Scientist: The target is a phage tail protein from Erysipelotrichales: MNIEYIVKLDGRILPHVTACTSGINDLVSDKSGRITASGKMVRYMIDRIPSLKLEFAVMPQEEMQPLLESLAKPSFEVEWFVPELGVYKKQQFYCGEHVPKIKSTSPLLYDAMSIELIPYEGSKGW

The starting minibinder is: SRMKEEIWENFLRANALMFTAIVDGILDFGEKTGDKELVERLLNLAIEISAKSRKEFKRLLDQ

The two are predicted to dock like this:
């Protein structure tokens, strides 16, 4: 199976992306637990929460700045391939912490960077 | 088209990895020699080549 792109942000393929890590975390009810009498685990599923991590290559200031400006928006649409489903999904995310690290001052270059993208909503039942 | 987006994405990723490797090599050379002026010129050249390669590749792909 072939895919066309790793990730889109607000409908655009991001430059300098070297990897996208897609994960899913199950949100289970506090009523979940192991039944003492039988030892059986009972899980009451509430939702599935996507997690997304993007890795970027070294880039100059002129290219880092528009990326950071896009990530600073309160939310943005991310389209990414979900391995567990074998399809692309689109959701609203915001960027968690991003820490640009200077690699060179003349010219100004930034080290490879990793960012976490945090969804506003769960999977909505997918 | 779907195939053009796939080729474009593959090029963008390869170009980013190549640029990173070139920058690392230039900086290692600079650390070993102390030639800060040459390092600056080589890094500026690498930035220019990376940007021009992306622009030209996109132009040819969109023909």
């Amino acid at each position: 199976m072939n895919i066309e792109y790793i990730v889109k942000l607000d409908g655009r393929i991001l430059p300098h992306v070297t990897a996208c890590t897609s994960g899913i975390n199950d949100l289970v009810s506090d009523k979940s637990g192991r039944i003492t009498a039988s030892g059986k685990m009972v899980r009451y599923m509430i939702d599935r929460i996507p997690s997304l991590k993007l890795e970027f290559a070294v880039m100059p200031q002129e290219e880092m700045q528009p990326l950071l400006e896009s990530l600073a928006k309160p939310s943005f649409e991310v389209e990414w391939f979900v391995p567990e489903l074998g399809v692309y999904k689109k959701q609203q995310f915001y960027c968690g912490e991003h820490v640009p690290k200077i690699k060179s001052t003349s010219p100004l270059l930034y080290d490879a960077m990793s960012i976490e993208l945090i969804p506003y909503e769960g999977s909505k039942g997918w | 088209s779907r195939m053009k987006e796939e080729i474009w994405e593959n090029f963008l990723r390869a170009n980013a990895l190549m640029f990173t490797a070139i920058v690392d090599g230039i900086l290692d050379f600079g650390e070993k020699t102390g030639d800060k002026e040459l390092v600056e010129r080589l890094l500026n050249l690498a930035i220019e080549i990376s940007a021009k390669s992306r622009k030209e590749f996109k132009r040819l792909l969109d023909q």

Colleague: Every structure and outcome here is a computer prediction, with nothing measured in a lab.

Scientist: The first round changes the binder's L to R at position 12 and L to F at position 27. Does that make it a weaker binder?

Colleague: Yes, weaker in the prediction. L12 grazes target I13 and L14, and L27 rests against target K103. The mutant cannot be placed reliably, so contacts offer no explanation.

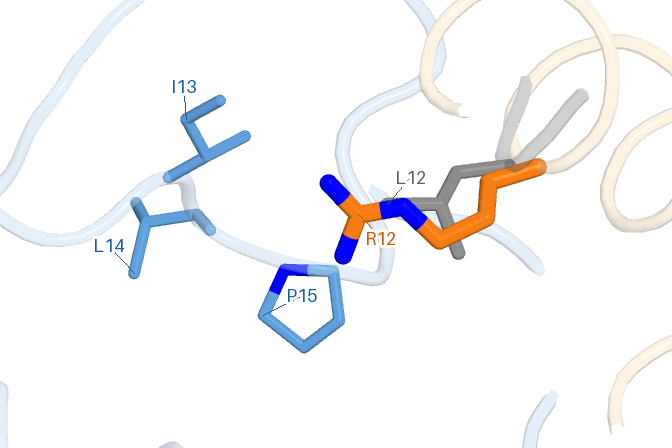
L to R at position 12 near target I13, L14 and P15, with the old side chain gray, the new one orange and target residues blue. Dashes in these pictures mark polar contacts in a single prediction; the text goes by what most predictions agree on, which may be fewer bonds.

Scientist: Suppose we introduce E to A at position 5 and F to V at position 19. Is binding predicted to drop?

Colleague: Yes, it is. Alanine cannot keep E5's salt bridge to target K8, and valine offers less surface than F19 to target V58 and L109. Either could matter, though the mutant's placement is uncertain.

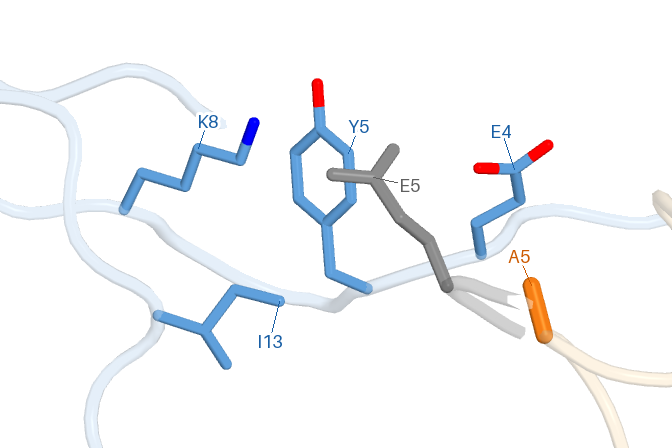
E to A at position 5, near target Y5, K8 and I13.

Scientist: What is expected from E to R at position 6 with T to E at position 20?

Colleague: Likely improved binding, and this becomes the reference. R6 keeps touching target E4, now with a complementary charge, and reaches target N2. E20 loses threonine's hydrogen bond to the target's V58 backbone but lies against both A57 and V58. Neither mutation can be credited alone.

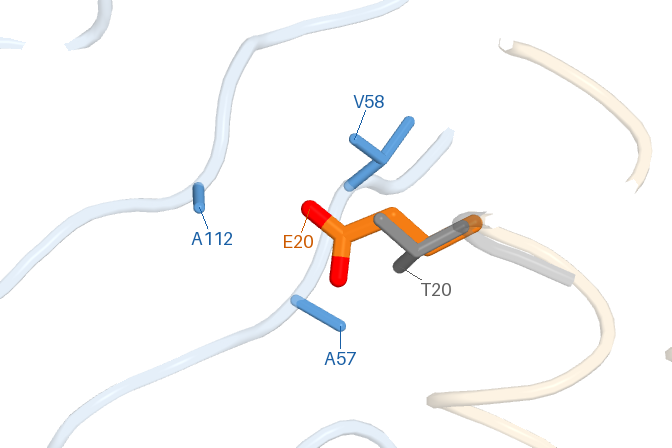
T to E at position 20, near target A57, V58 and A112.

Scientist: Do E to K at position 9 and I to E at position 47 cost us anything?

Colleague: Yes, much predicted binding is lost. E9 contacts target Y5 and I13, while I47, on the second helix, meets target P60, P107 and L109. A charge probably suits that nonpolar patch poorly, but no dependable arrangement emerges to check.

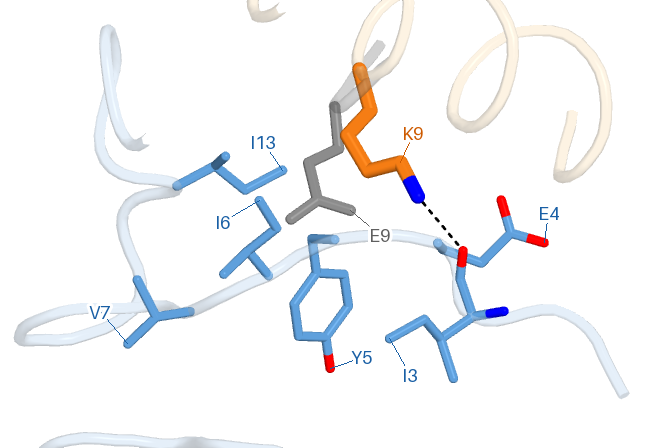
E to K at position 9, near target E4, Y5 and I13.

Scientist: Does N to R at position 44 weaken the binder?

Colleague: No, predicted binding is about unchanged. Both side chains touch target P107. A salt bridge and a hydrogen bond appear elsewhere without evident benefit, so the reference keeps N44.

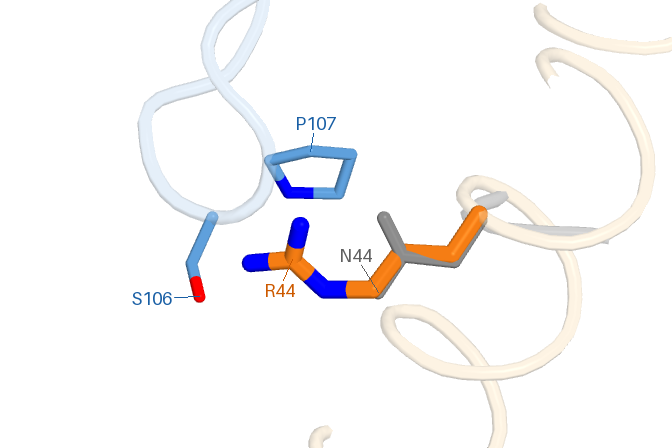
N to R at position 44, near target S106 and P107.

Scientist: With L to Q at position 27, is binding predicted to drop?

Colleague: No, it's predicted to stay level. Glutamine keeps leucine's contact with target K103 and adds hydrogen bonds to its backbone and side chain. These may only repay the cost of shedding water. L27 stays.

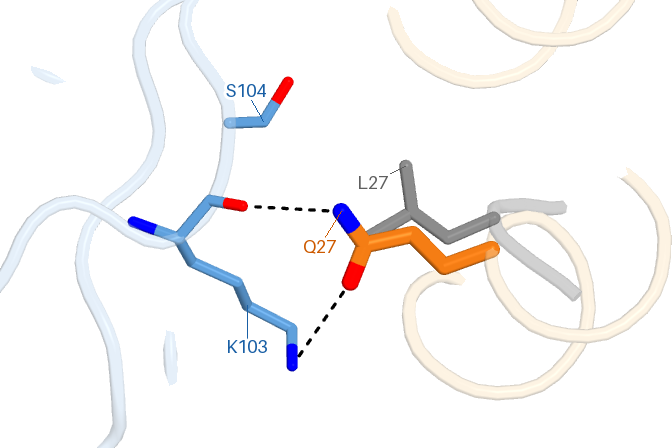
L to Q at position 27, near target K103 and S104.

Scientist: How should E to S at position 9 with R to K at position 54 compare with the reference?

Colleague: Binding is expected to improve greatly, and both carry forward. S9 still touches target Y5 and I13, without bringing a charge beside them. K54 preserves the salt bridge to target E63 and adds a hydrogen bond to target H16. Either could drive the gain.

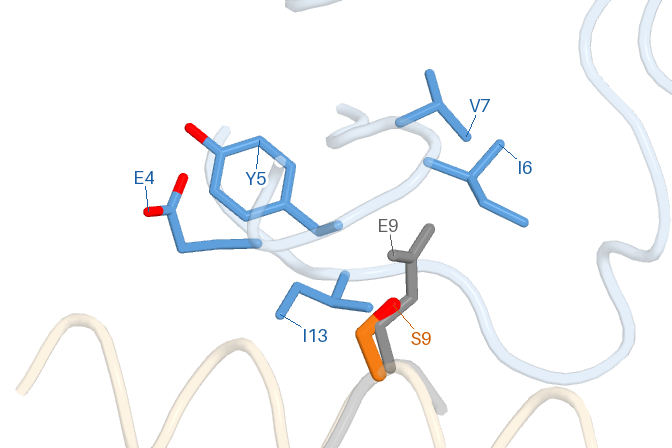
E to S at position 9, near target Y5 and I13.

Scientist: Is there a cost to A to S at position 16 plus E to Y at position 40?

Colleague: Yes, modelled binding falls. S16 hydrogen-bonds to target H16, which alanine simply rests against, and Y40 extends the contact with target S106 to P107. Those additions don't explain the decline.

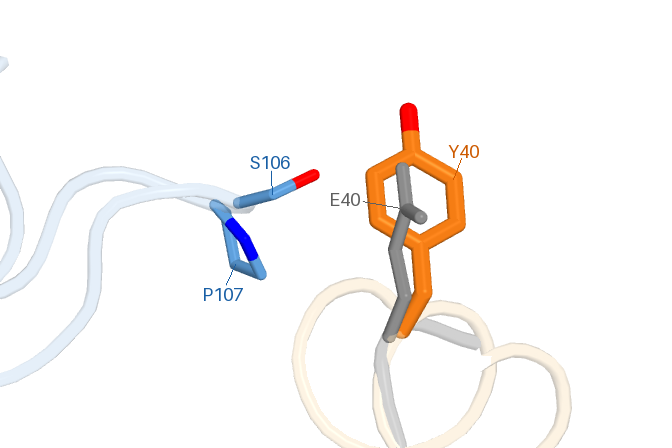
E to Y at position 40, near target S106 and P107.

Scientist: Does R to L at position 13 make a weaker binder?

Colleague: No, a far stronger one in the prediction, and it becomes the reference. Arginine hydrogen-bonds to the backbone of target T18, whereas leucine nestles against that residue. Binder L17 loses T18, but L12 gains target I13 and E20 bonds to the target's V58 backbone. A shorter, nonpolar side chain may let the helix seat better.

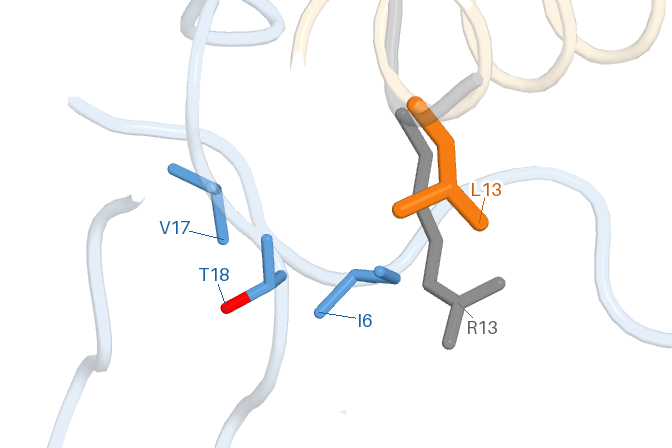
R to L at position 13, near target I6, V17 and T18.

Scientist: Assume R to E at position 6 and F to V at position 19. Does predicted binding drop?

Colleague: Yes, it's predicted to drop sharply. F19 spans target V58, M59, P60 and L109, while valine holds no lasting contact. E6 still touches target E4, pairing like charges. Both effects plausibly hurt.

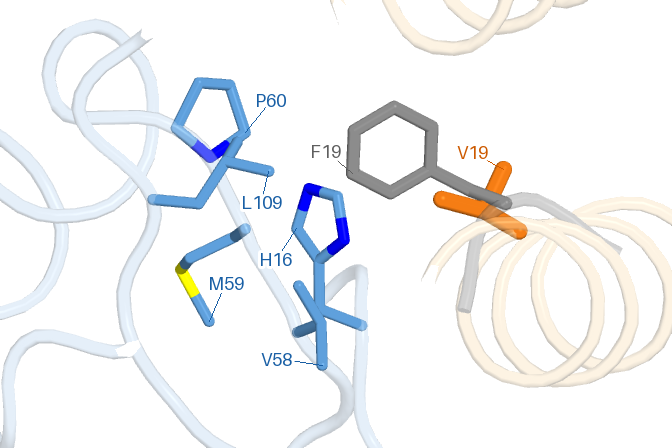
F to V at position 19, near target V58, M59, P60 and L109.

Scientist: What is the expectation for R to S at position 6 with L to V at position 12?

Colleague: Likely much poorer binding than the reference. S6 touches target E4 without arginine's positive charge. V12 keeps target P15 but loses target I13, as does binder S9. Lost attraction or shorter reach could be responsible.

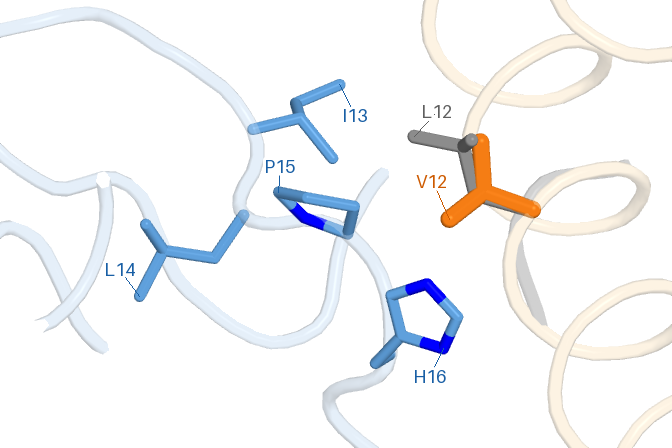
L to V at position 12, near target I13 and P15.

Scientist: Do S to L at position 9 and A to H at position 16 cost anything?

Colleague: Yes, a great deal of predicted binding. S9 sits against target Y5 and I13, and A16 against target H16. Larger replacements might fit awkwardly, but the mutant's placement is too uncertain to tell.

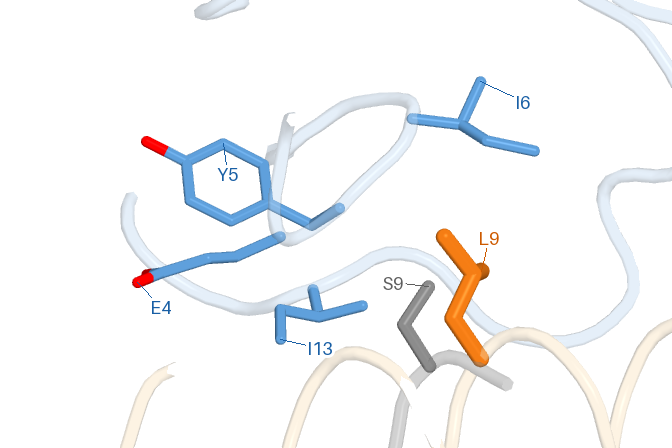
S to L at position 9, near target Y5 and I13.

Scientist: Is the binder weaker with E to W at position 20 and L to Q at position 27?

Colleague: Yes, far weaker as modelled. Tryptophan adds target A112 but loses the hydrogen bond to the target's V58 backbone. Q27 again bonds to target K103 and is neutral alone in an earlier round, so suspicion falls on W20.

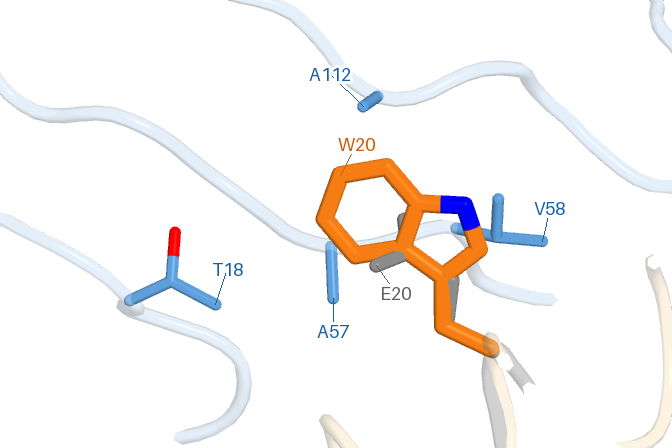
E to W at position 20, near target A57, V58 and A112.

Scientist: Suppose we make A to M at position 16. Is binding predicted to fall?

Colleague: Yes, it's predicted to fall steeply. Methionine keeps target H16 and reaches target A57, but binder E20 loses A57, and binder W8 and L12 lose target I13. The extra bulk probably props the helix away.

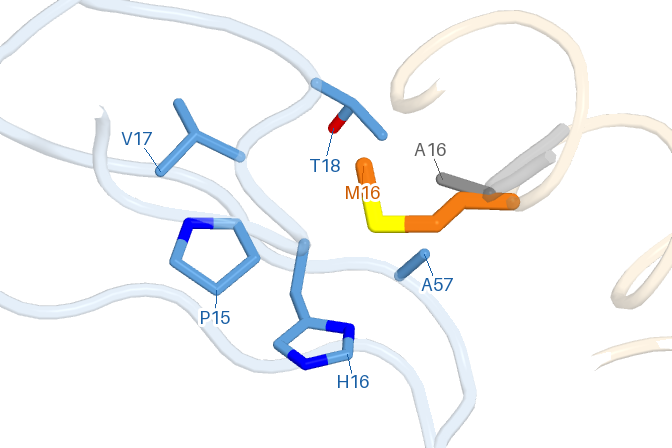
A to M at position 16, near target H16 and A57.

Scientist: What should we expect from E to L at position 40 with L to V at position 43?

Colleague: Likely severely impaired binding. L40 adds target P107 to S106, and V43 retains target P107 and L109. However, binder V23 loses target V58 and K103, and binder N44 loses P107, suggesting that the pair unsettles neighbouring packing.

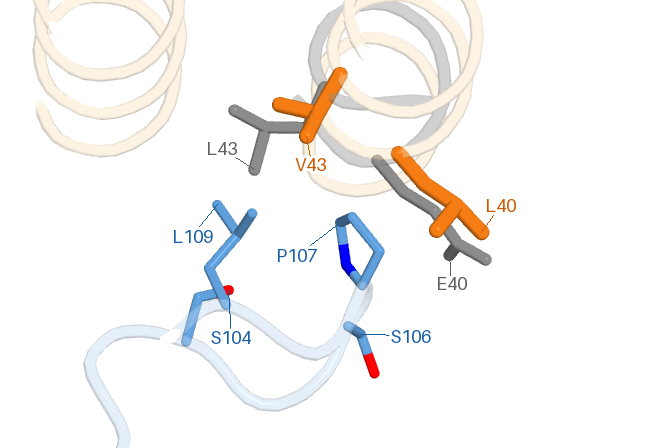
L to V at position 43 and E to L at position 40, near target S106, P107 and L109.

Scientist: Do we pay for R to N at position 2 with E to Q at position 20?

Colleague: Yes, computed binding declines. Binder N2 still touches target E4, and Q20 keeps glutamate's contacts with target A57 and V58, hydrogen bond included. Binder L12 loses target I13. Each mutation removes a charge, but the cause is unclear.

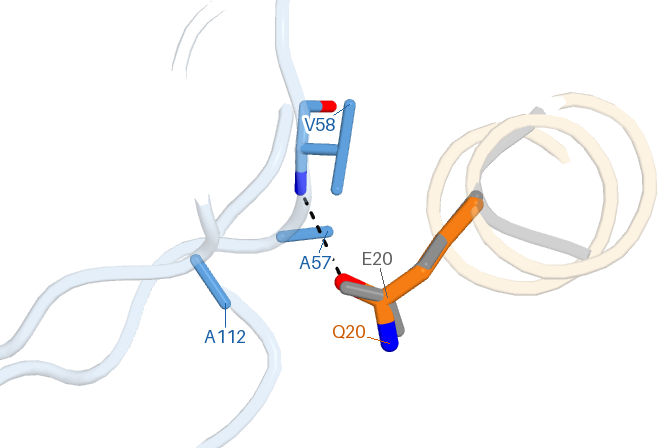
E to Q at position 20, near target A57, V58 and A112.

Scientist: Do L to R at position 13 and E to Q at position 20 weaken binding?

Colleague: Yes, it's predicted to weaken. R13 trades packing for a backbone hydrogen bond at target T18, while Q20 keeps glutamate's contacts. Binder E5 loses target Y5, and W8 and L12 lose target I13. That fits the earlier preference for leucine, though Q20 may contribute.

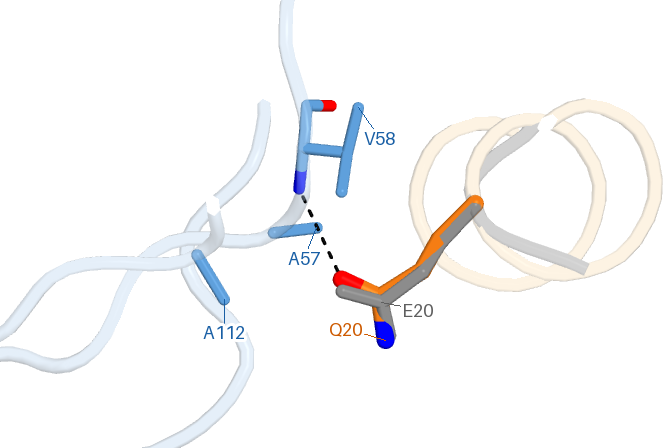
E to Q at position 20, beside target A57, V58 and A112.

Scientist: Which design is best overall?

Colleague: The one carrying R6, S9, L13, E20 and K54, confidently modelled and predicted to bind far better than the start: SRMKERIWSNFLLANALMFEAIVDGILDFGEKTGDKELVERLLNLAIEISAKSKKEFKRLLDQ

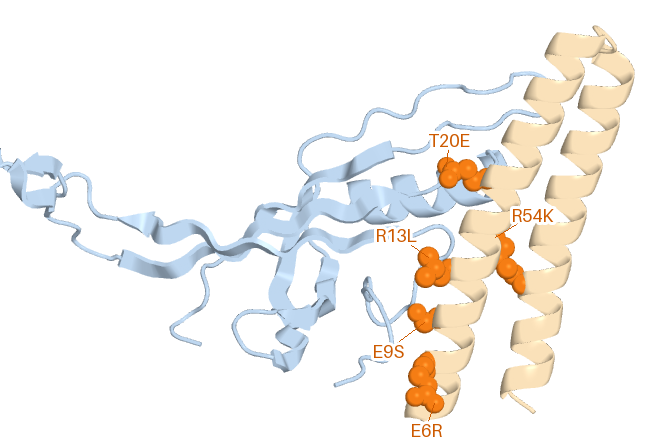
The final complex, target pale blue and binder pale orange, with side chains that differ from the start as orange spheres.

Scientist: So what does this target want from a binder?

Colleague: The predictions favor nonpolar F19, V23, L43 and I47 over the target's V58, P60, P107 and L109 patch, with L12 against target I13 and P15. The clearest preferences, from single mutations, are leucine over arginine at position 13 and small alanine over methionine at 16. Around these, binder E5, D24 and K54 form salt bridges with target K8, K103 and E63, respectively. Positive R6 and K54, small S9 and backbone-bonding E20 are favored too, though only on paired evidence.

The predictions disfavor bulk at 16 and probably tryptophan at 20. Less certainly, they argue against shrinking 12, 19 or 43, or charging 47. Positions 27 and 44 tolerate the polar replacements tried, but extra hydrogen bonds alone promise no gain.